Researcher: The target is the bacterial addiction module toxin RelE.

Target sequence: MNIISKKTLVHFYEKHAQAKIPLEVWHADVRKAQWENSEQIKRDYASASFLHDNRVVFNIKGNDFRLIVHIDYKRKIVRVKFVGTHSEYSKINAEEI

Starting minibinder: GKEEMSEKEKEEFREFRREKIREFEAMFEEYRRSGDSKKLKEARKEYEEFKKQYEEYKKDYGISD

Folding the sequences together gives this model.
Amino acid sequence: MNIISKKTLVHFYEKHAQAKIPLEVWHADVRKAQWENSEQIKRDYASASFLHDNRVVFNIKGNDFRLIVHIDYKRKIVRVKFVGTHSEYSKINAEEI
Amino acid sequence: GKEEMSEKEKEEFREFRREKIREFEAMFEEYRRSGDSKKLKEARKEYEEFKKQYEEYKKDYGISD
């Protein structure tokens, strides 16, 4: 998948050092992935949540961090909409951001 | 469904597209210099597919240059 963008992830883990390795692993895995549907994502990431408009919520480093993406399966584009701590995630509406 | 993108998200897409184009151009220069015509042909094919997919994405999400 093409991920837009690693810079958003880098900016986050420069402020949250414990997120660096988990997000780099996530980025490397997703860059190699060829996801065609949500079932393939769920197989790779069993704790992922699926929202409307092809949004997916990933748990990063257990429950410490949340990552919300939009996925265009046809074009293989993964767009990062949000990355934050559990506390930051509790303050937003994942369906509307 | 069709998602609305913010102006920030559209700019992130434009920047990502520019970065990918630079990556392809660097590959073309390397393979041309090394004389690896097979890799050059493969990279050009990938570049055309990349351009096609990203133009379609632009249209679907209302992204201007």

Modeller: Every structure and binding outcome here is computed, not measured.

Researcher: Rate the binder swaps F16S and E48K together: do they help, hurt or change nothing?

Modeller: They help predicted binding, so this becomes the parent sequence. In helix 1, Phe16 lies against target Asn2 and Ile4, while serine keeps only Ile4. Binder Lys20 and Tyr54 now reach Asn2, perhaps using the freed space, although binder Tyr61 loosens from target His70 and Asp72. Position 48, in helix 2, makes no lasting contact, but neither swap is tested alone.

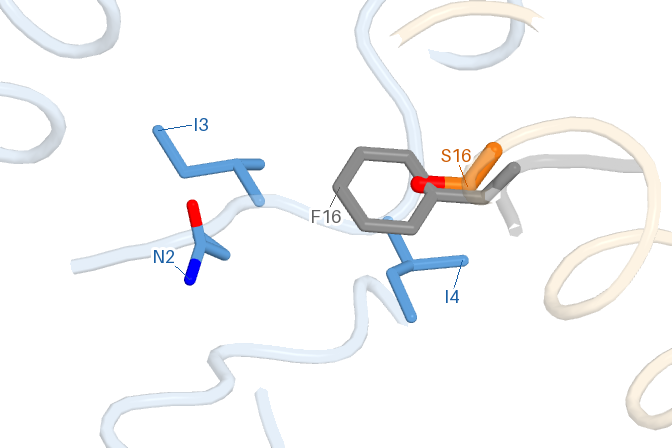
F16S near target Asn2, Ile3 and Ile4, with the old side chain gray, the new one orange and target residues blue. Dashes in these pictures mark polar contacts in a single prediction; the description keeps to bonds found in a majority of the models.

Researcher: Does K41R make the binder stick better?

Modeller: No, predicted binding stays roughly where it is. Both side chains are positive, and neither engages the target steadily from this helix 2 position. The parent sequence keeps lysine.

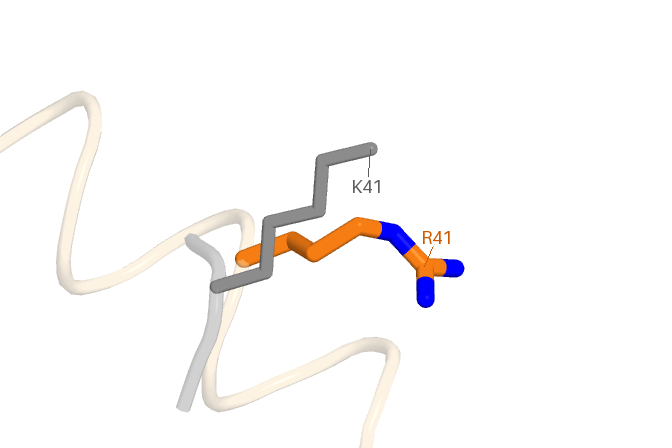
K41R, with no target residue near enough to draw.

Researcher: Rank E15Q, E23Q and Y57M together against the parent sequence.

Modeller: The parent sequence is predicted to bind far more strongly. Its helix 1 residues Glu15 and Glu23 form salt bridges with target Lys7 and Arg31. In helix 2, Tyr57 rests against target Asp72, Arg75 and Ile77 and hydrogen-bonds to Arg79. The variant cannot be placed reliably; losing the charges, the ring or its hydroxyl could each contribute.

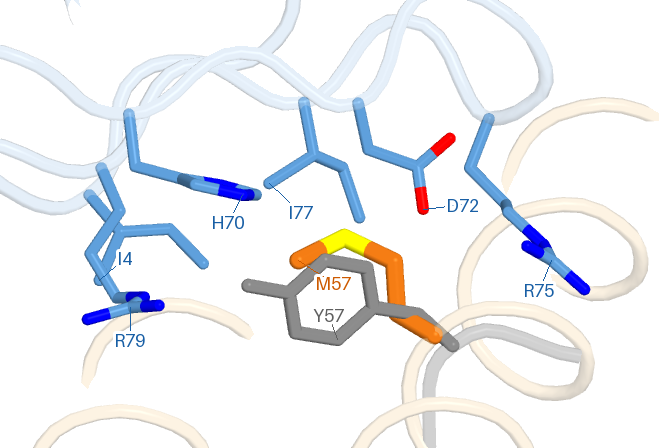
Y57M overlaid on the parent pose, with target Ile4, His70, Asp72, Arg75, Ile77 and Arg79.

Researcher: Is E23R harmful or helpful?

Modeller: Very harmful, the prediction suggests. The salt bridge from binder Glu23 to target Arg31 disappears, and arginine finds no stable partner. A positive side chain probably suits that positive neighbour poorly, and a new hydrogen bond from binder Gln53 to target Asn2 does not compensate.

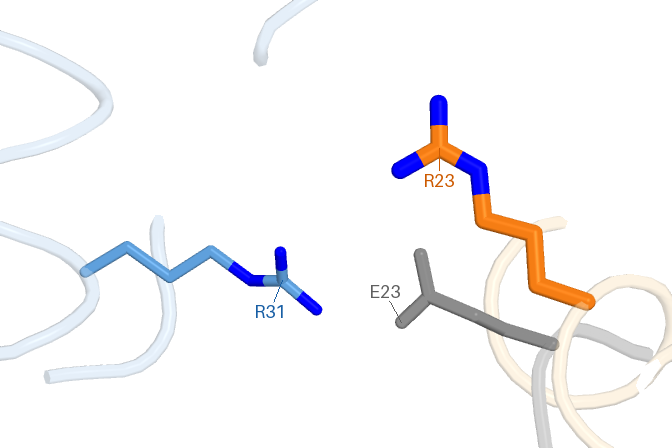
E23R beside target Arg31.

Researcher: Does E3D with E12R favour binding or disfavour it?

Modeller: It strongly disfavours predicted binding. In the parent sequence, loop residue Glu3 pairs with target Arg55 and Lys81, while Glu12 in helix 1 grazes target Ile4 and Thr8. Arginine may be unwelcome on this positive face, but without a dependable bound structure I cannot separate the swaps.

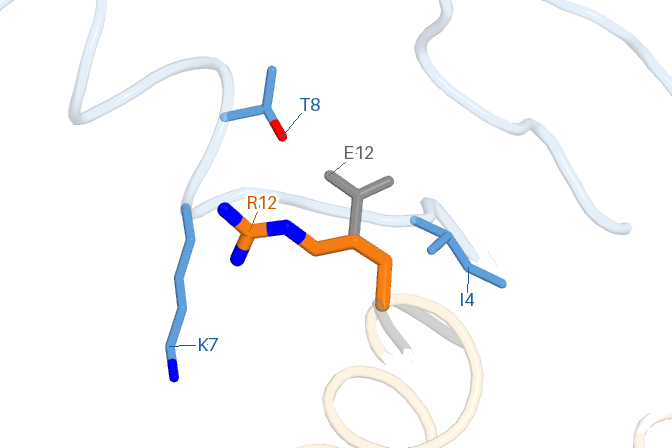
E12R overlaid on the parent pose, with target Ile4, Lys7 and Thr8.

Researcher: Does Q53W damage the interface?

Modeller: Yes, binding is expected to suffer badly. Gln53, in helix 2, sits against target Arg75. The bulky tryptophan ring may not fit there, though the variant's placement is too uncertain to show a clash.

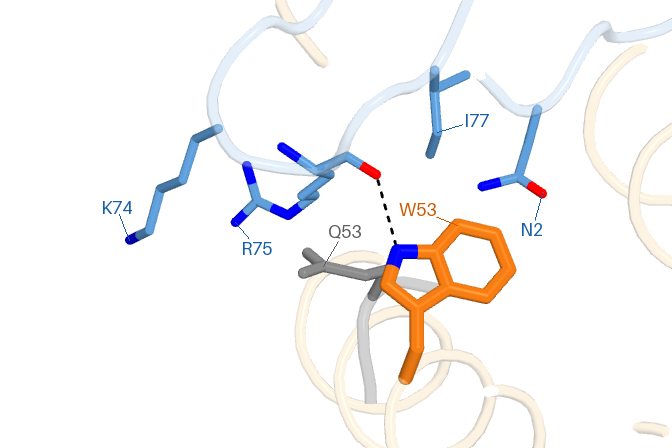
Q53W with target Asn2, Lys74, Arg75 and Ile77.

Researcher: How do you rate a round combining E9P, E12I and D60A?

Modeller: It hurts predicted binding severely and leaves no trustworthy pose. The swaps remove the charges linking binder Glu9 to target Arg79 and Lys81, and binder Asp60 in helix 2 to target Arg75. Proline may also disturb helix 1, where isoleucine replaces the lightly engaged Glu12. No single swap can take the blame.

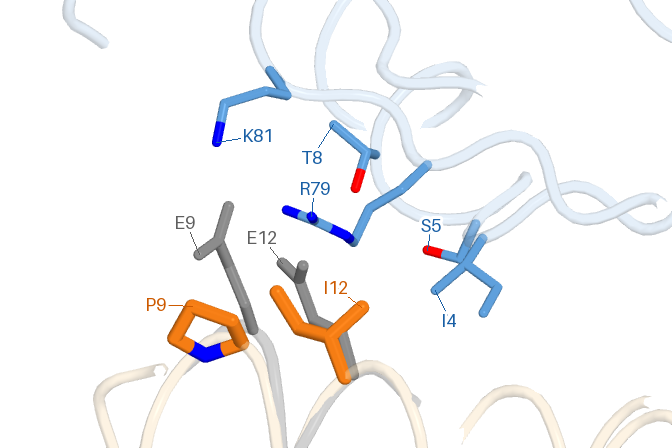
E9P and E12I overlaid on the parent pose, with target Ile4, Ser5, Thr8, Arg79 and Lys81.

Researcher: Does Y61T give a better grip on the target?

Modeller: No, modelled binding is much worse, with no convincing bound arrangement. In the parent sequence, Tyr61 of helix 2 only brushes target His70, Asp72 and Arg79, so its contacts do not explain a loss this large.

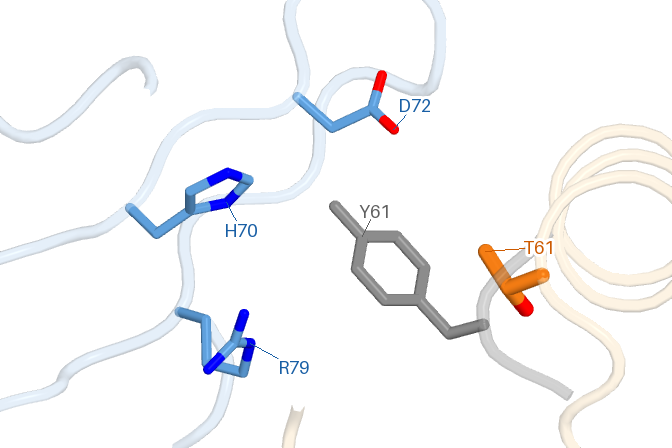
Y61T overlaid on the parent pose, with target His70, Asp72 and Arg79.

Researcher: Which binds more strongly, Q53N or the parent sequence?

Modeller: The variant is predicted to be stronger, and Q53N is carried forward. Asparagine, one carbon shorter, still rests on target Arg75 and adds a hydrogen bond to its backbone. Binder Glu49 and Glu56 gain salt bridges to target Lys76 and Arg75, while binder Lys20 and Asp60 lose some packing. The shorter amide may seat helix 2 better against this target loop.

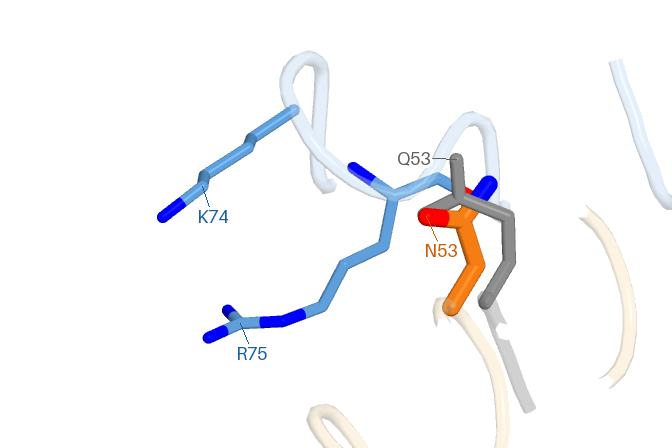
Q53N beside target Lys74 and Arg75.

Researcher: Is E12L with N53E harmful or helpful?

Modeller: Markedly harmful, by prediction. Binder Leu12 only skims the target, much as glutamate does. Binder Glu53 gains a salt bridge to target Lys76, but binder Glu49 loses its own, and the bond to the target Arg75 backbone goes. An amide can donate a hydrogen bond where a carboxylate cannot, which may matter, though leucine could contribute too.

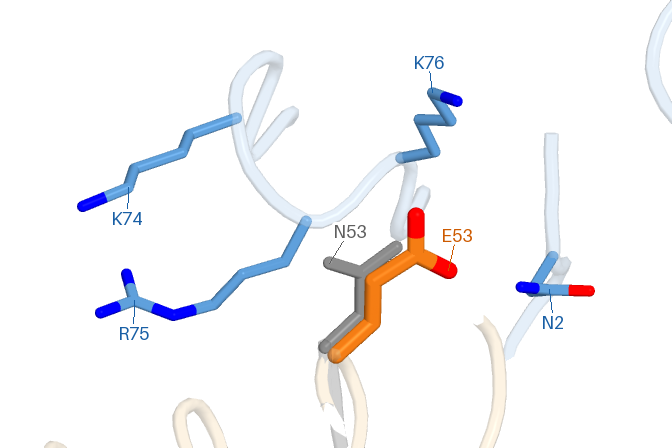
N53E with target Asn2, Lys74, Arg75 and Lys76.

Researcher: Do E12Y and Y61H together favour binding or disfavour it?

Modeller: They heavily disfavour computed binding. Binder Glu12 lies at the fringe of target Ile4 and Thr8, and binder Tyr61 hardly meets target His70. These faint contacts offer no explanation, and the variant's docking is unresolved.

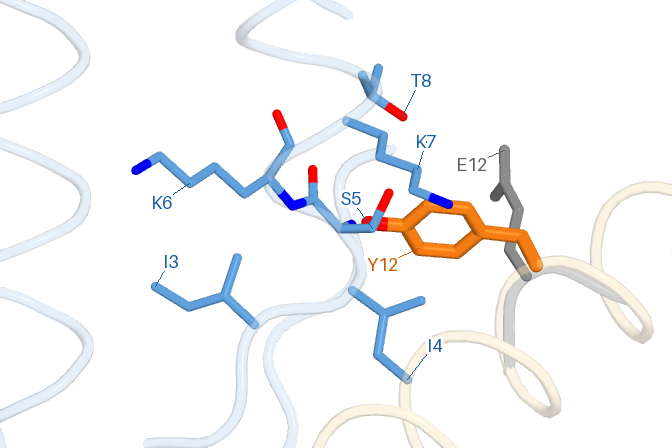
E12Y overlaid on the parent pose, with target Ile3 through Thr8.

Researcher: Does combining E3D, E4R and E25K damage the interface?

Modeller: No, predicted binding benefits, and all three join the parent sequence. In the binder's loop, Glu3 bridges to target Arg55, Arg79 and Lys81 but lies near negative Asp53. The shorter Asp3 keeps Arg79, meets target His70 and avoids that like charge, possibly easing repulsion. Binder Arg4 now lightly touches Arg79 and Lys81, while position 25 in helix 1 still has no steady partner. The credit belongs to the set.

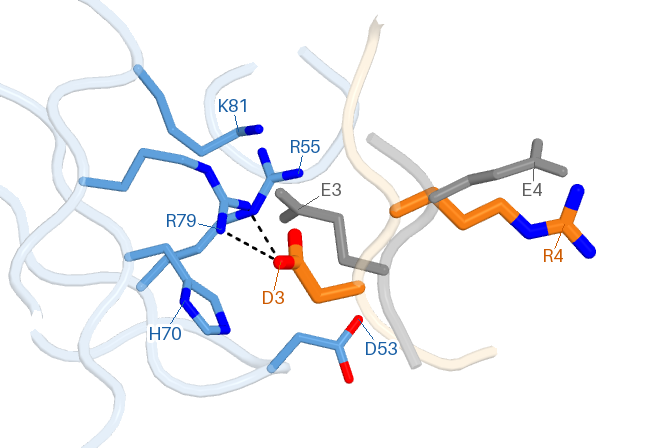
E3D and E4R with target Asp53, Arg55, His70, Arg79 and Lys81.

Researcher: Rate D3Y, S16L and E23Q together: helpful, harmful or neutral?

Modeller: They hurt greatly in the prediction. Binder Tyr3 loses aspartate's hold on target His70 and Arg79, and neutral Gln23 cannot form the salt bridge to target Arg31. Binder Leu16 reaches target Asn2 while binder Tyr54 loses it, echoing the starting arrangement with Phe16. The binder's Glu49 salt bridge and Asn53 hydrogen bond also vanish, so several causes are plausible.

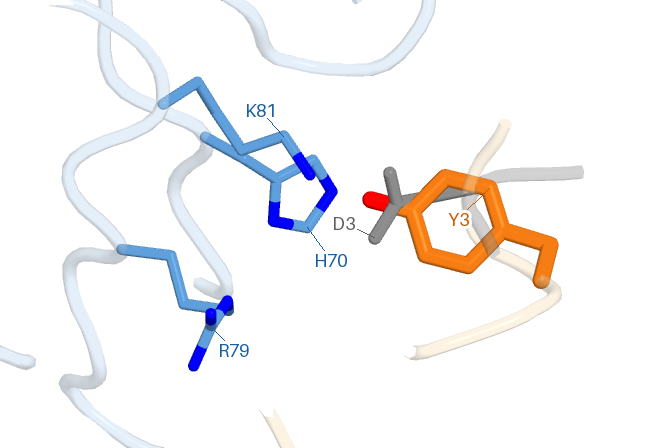
D3Y with target His70, Arg79 and Lys81.

Researcher: Does Y54F make the binder hold more tightly?

Modeller: No, expected binding is about the same, and tyrosine stays. From helix 2, phenylalanine still presses against target Asn2 and Ile77, though no longer Ile4. That suggests the hydroxyl adds little.

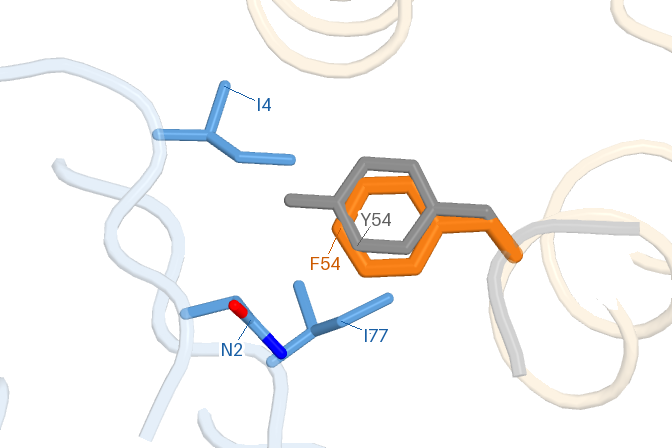
Y54F with target Asn2, Ile4 and Ile77.

Researcher: Rank N53Q with E56D against the parent sequence.

Modeller: The parent sequence has stronger predicted binding. Both new helix 2 residues still touch target Arg75, but Gln53 lacks the hydrogen bond to its backbone, and Asp56, perhaps too short, lacks the salt bridge. Binder Glu49 also releases target Lys76. Renewed contacts from binder Lys20 and Tyr61 do not make up the difference.

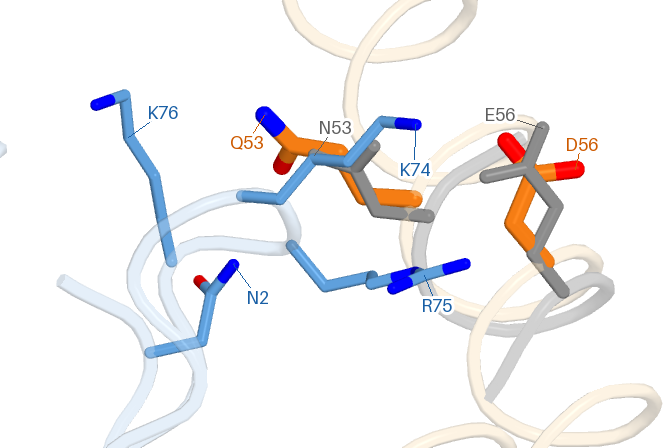
N53Q and E56D with target Asn2, Lys74, Arg75 and Lys76.

Researcher: Is a round of G1M, R4K and Y57V harmful or helpful?

Modeller: Very harmful, as modelled. Binder Val57 keeps target Arg75 and Ile77 but loses tyrosine's contact with Asp72 and hydrogen bond to Arg79, probably for lack of reach and a hydroxyl. In the binder's loop, Met1 loses glycine's faint contact with target Asp53. The backbones of binder Asp3 and Lys4 now bond to Arg79, but the Asp3 salt bridge goes. Binder Ser16 and Lys20 lose contacts too, so valine may not be the whole story.

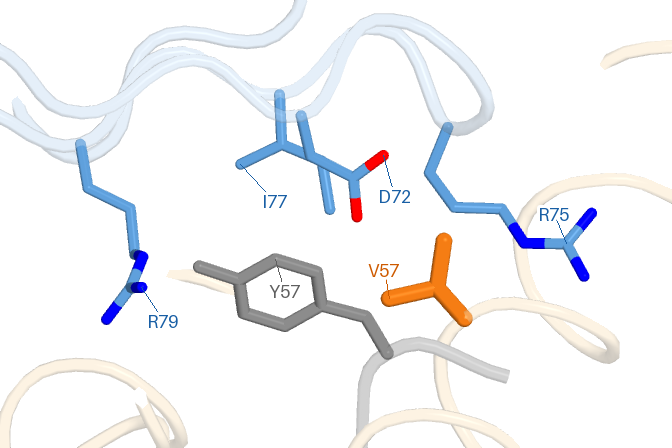
Y57V with target Asp72, Arg75, Ile77 and Arg79.

Researcher: Which design is best overall?

Modeller: The one carrying E3D, E4R, F16S, E25K, E48K and Q53N. It is predicted to bind far better than the start, with a confidently modelled interface.

Final sequence: GKDRMSEKEKEEFRESRREKIREFKAMFEEYRRSGDSKKLKEARKEYKEFKKNYEEYKKDYGISD

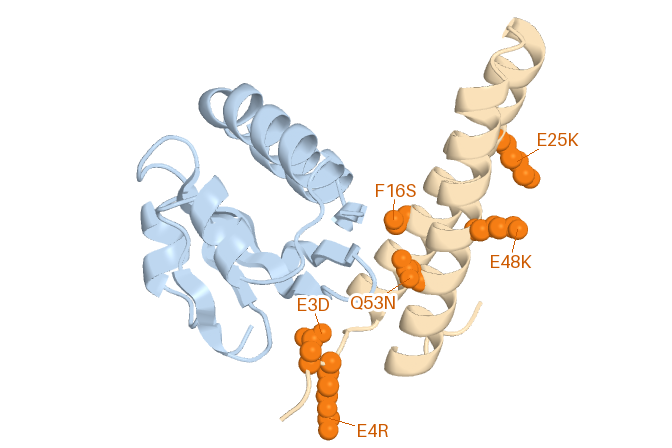
The final complex, with the target pale blue, the binder pale orange and side chains that differ from the start as orange spheres.

Researcher: What does this target want from a binder?

Modeller: The predictions favour acidic side chains around a compact packed patch. Binder Asp3 and Glu9 meet target Arg79, with Glu9 also reaching Lys81. Binder Glu15 and Glu19 pair with target Lys7, Glu23 with target Arg31, Glu49 with target Lys76, and Glu56 and Asp60 with target Arg75.

In the patch, binder Phe13, Tyr54 and Tyr57 cover target Ile4 and Ile77. Phenylalanine serves about as well at 54, whereas Tyr57 also hydrogen-bonds to target Arg79. The clearest single gain is a short amide at binder position 53, bonding to the target Arg75 backbone. A small residue at 16 and a short acid at 3 also look favourable, though both arrive with other swaps.

On the binder, the predictions argue against arginine at 23, tryptophan at 53 and threonine at 61, despite Tyr61's light contact. With less certainty, because those rounds combine swaps, they also discourage replacing Glu12 or Tyr57 and removing the acids that face the target's positive residues.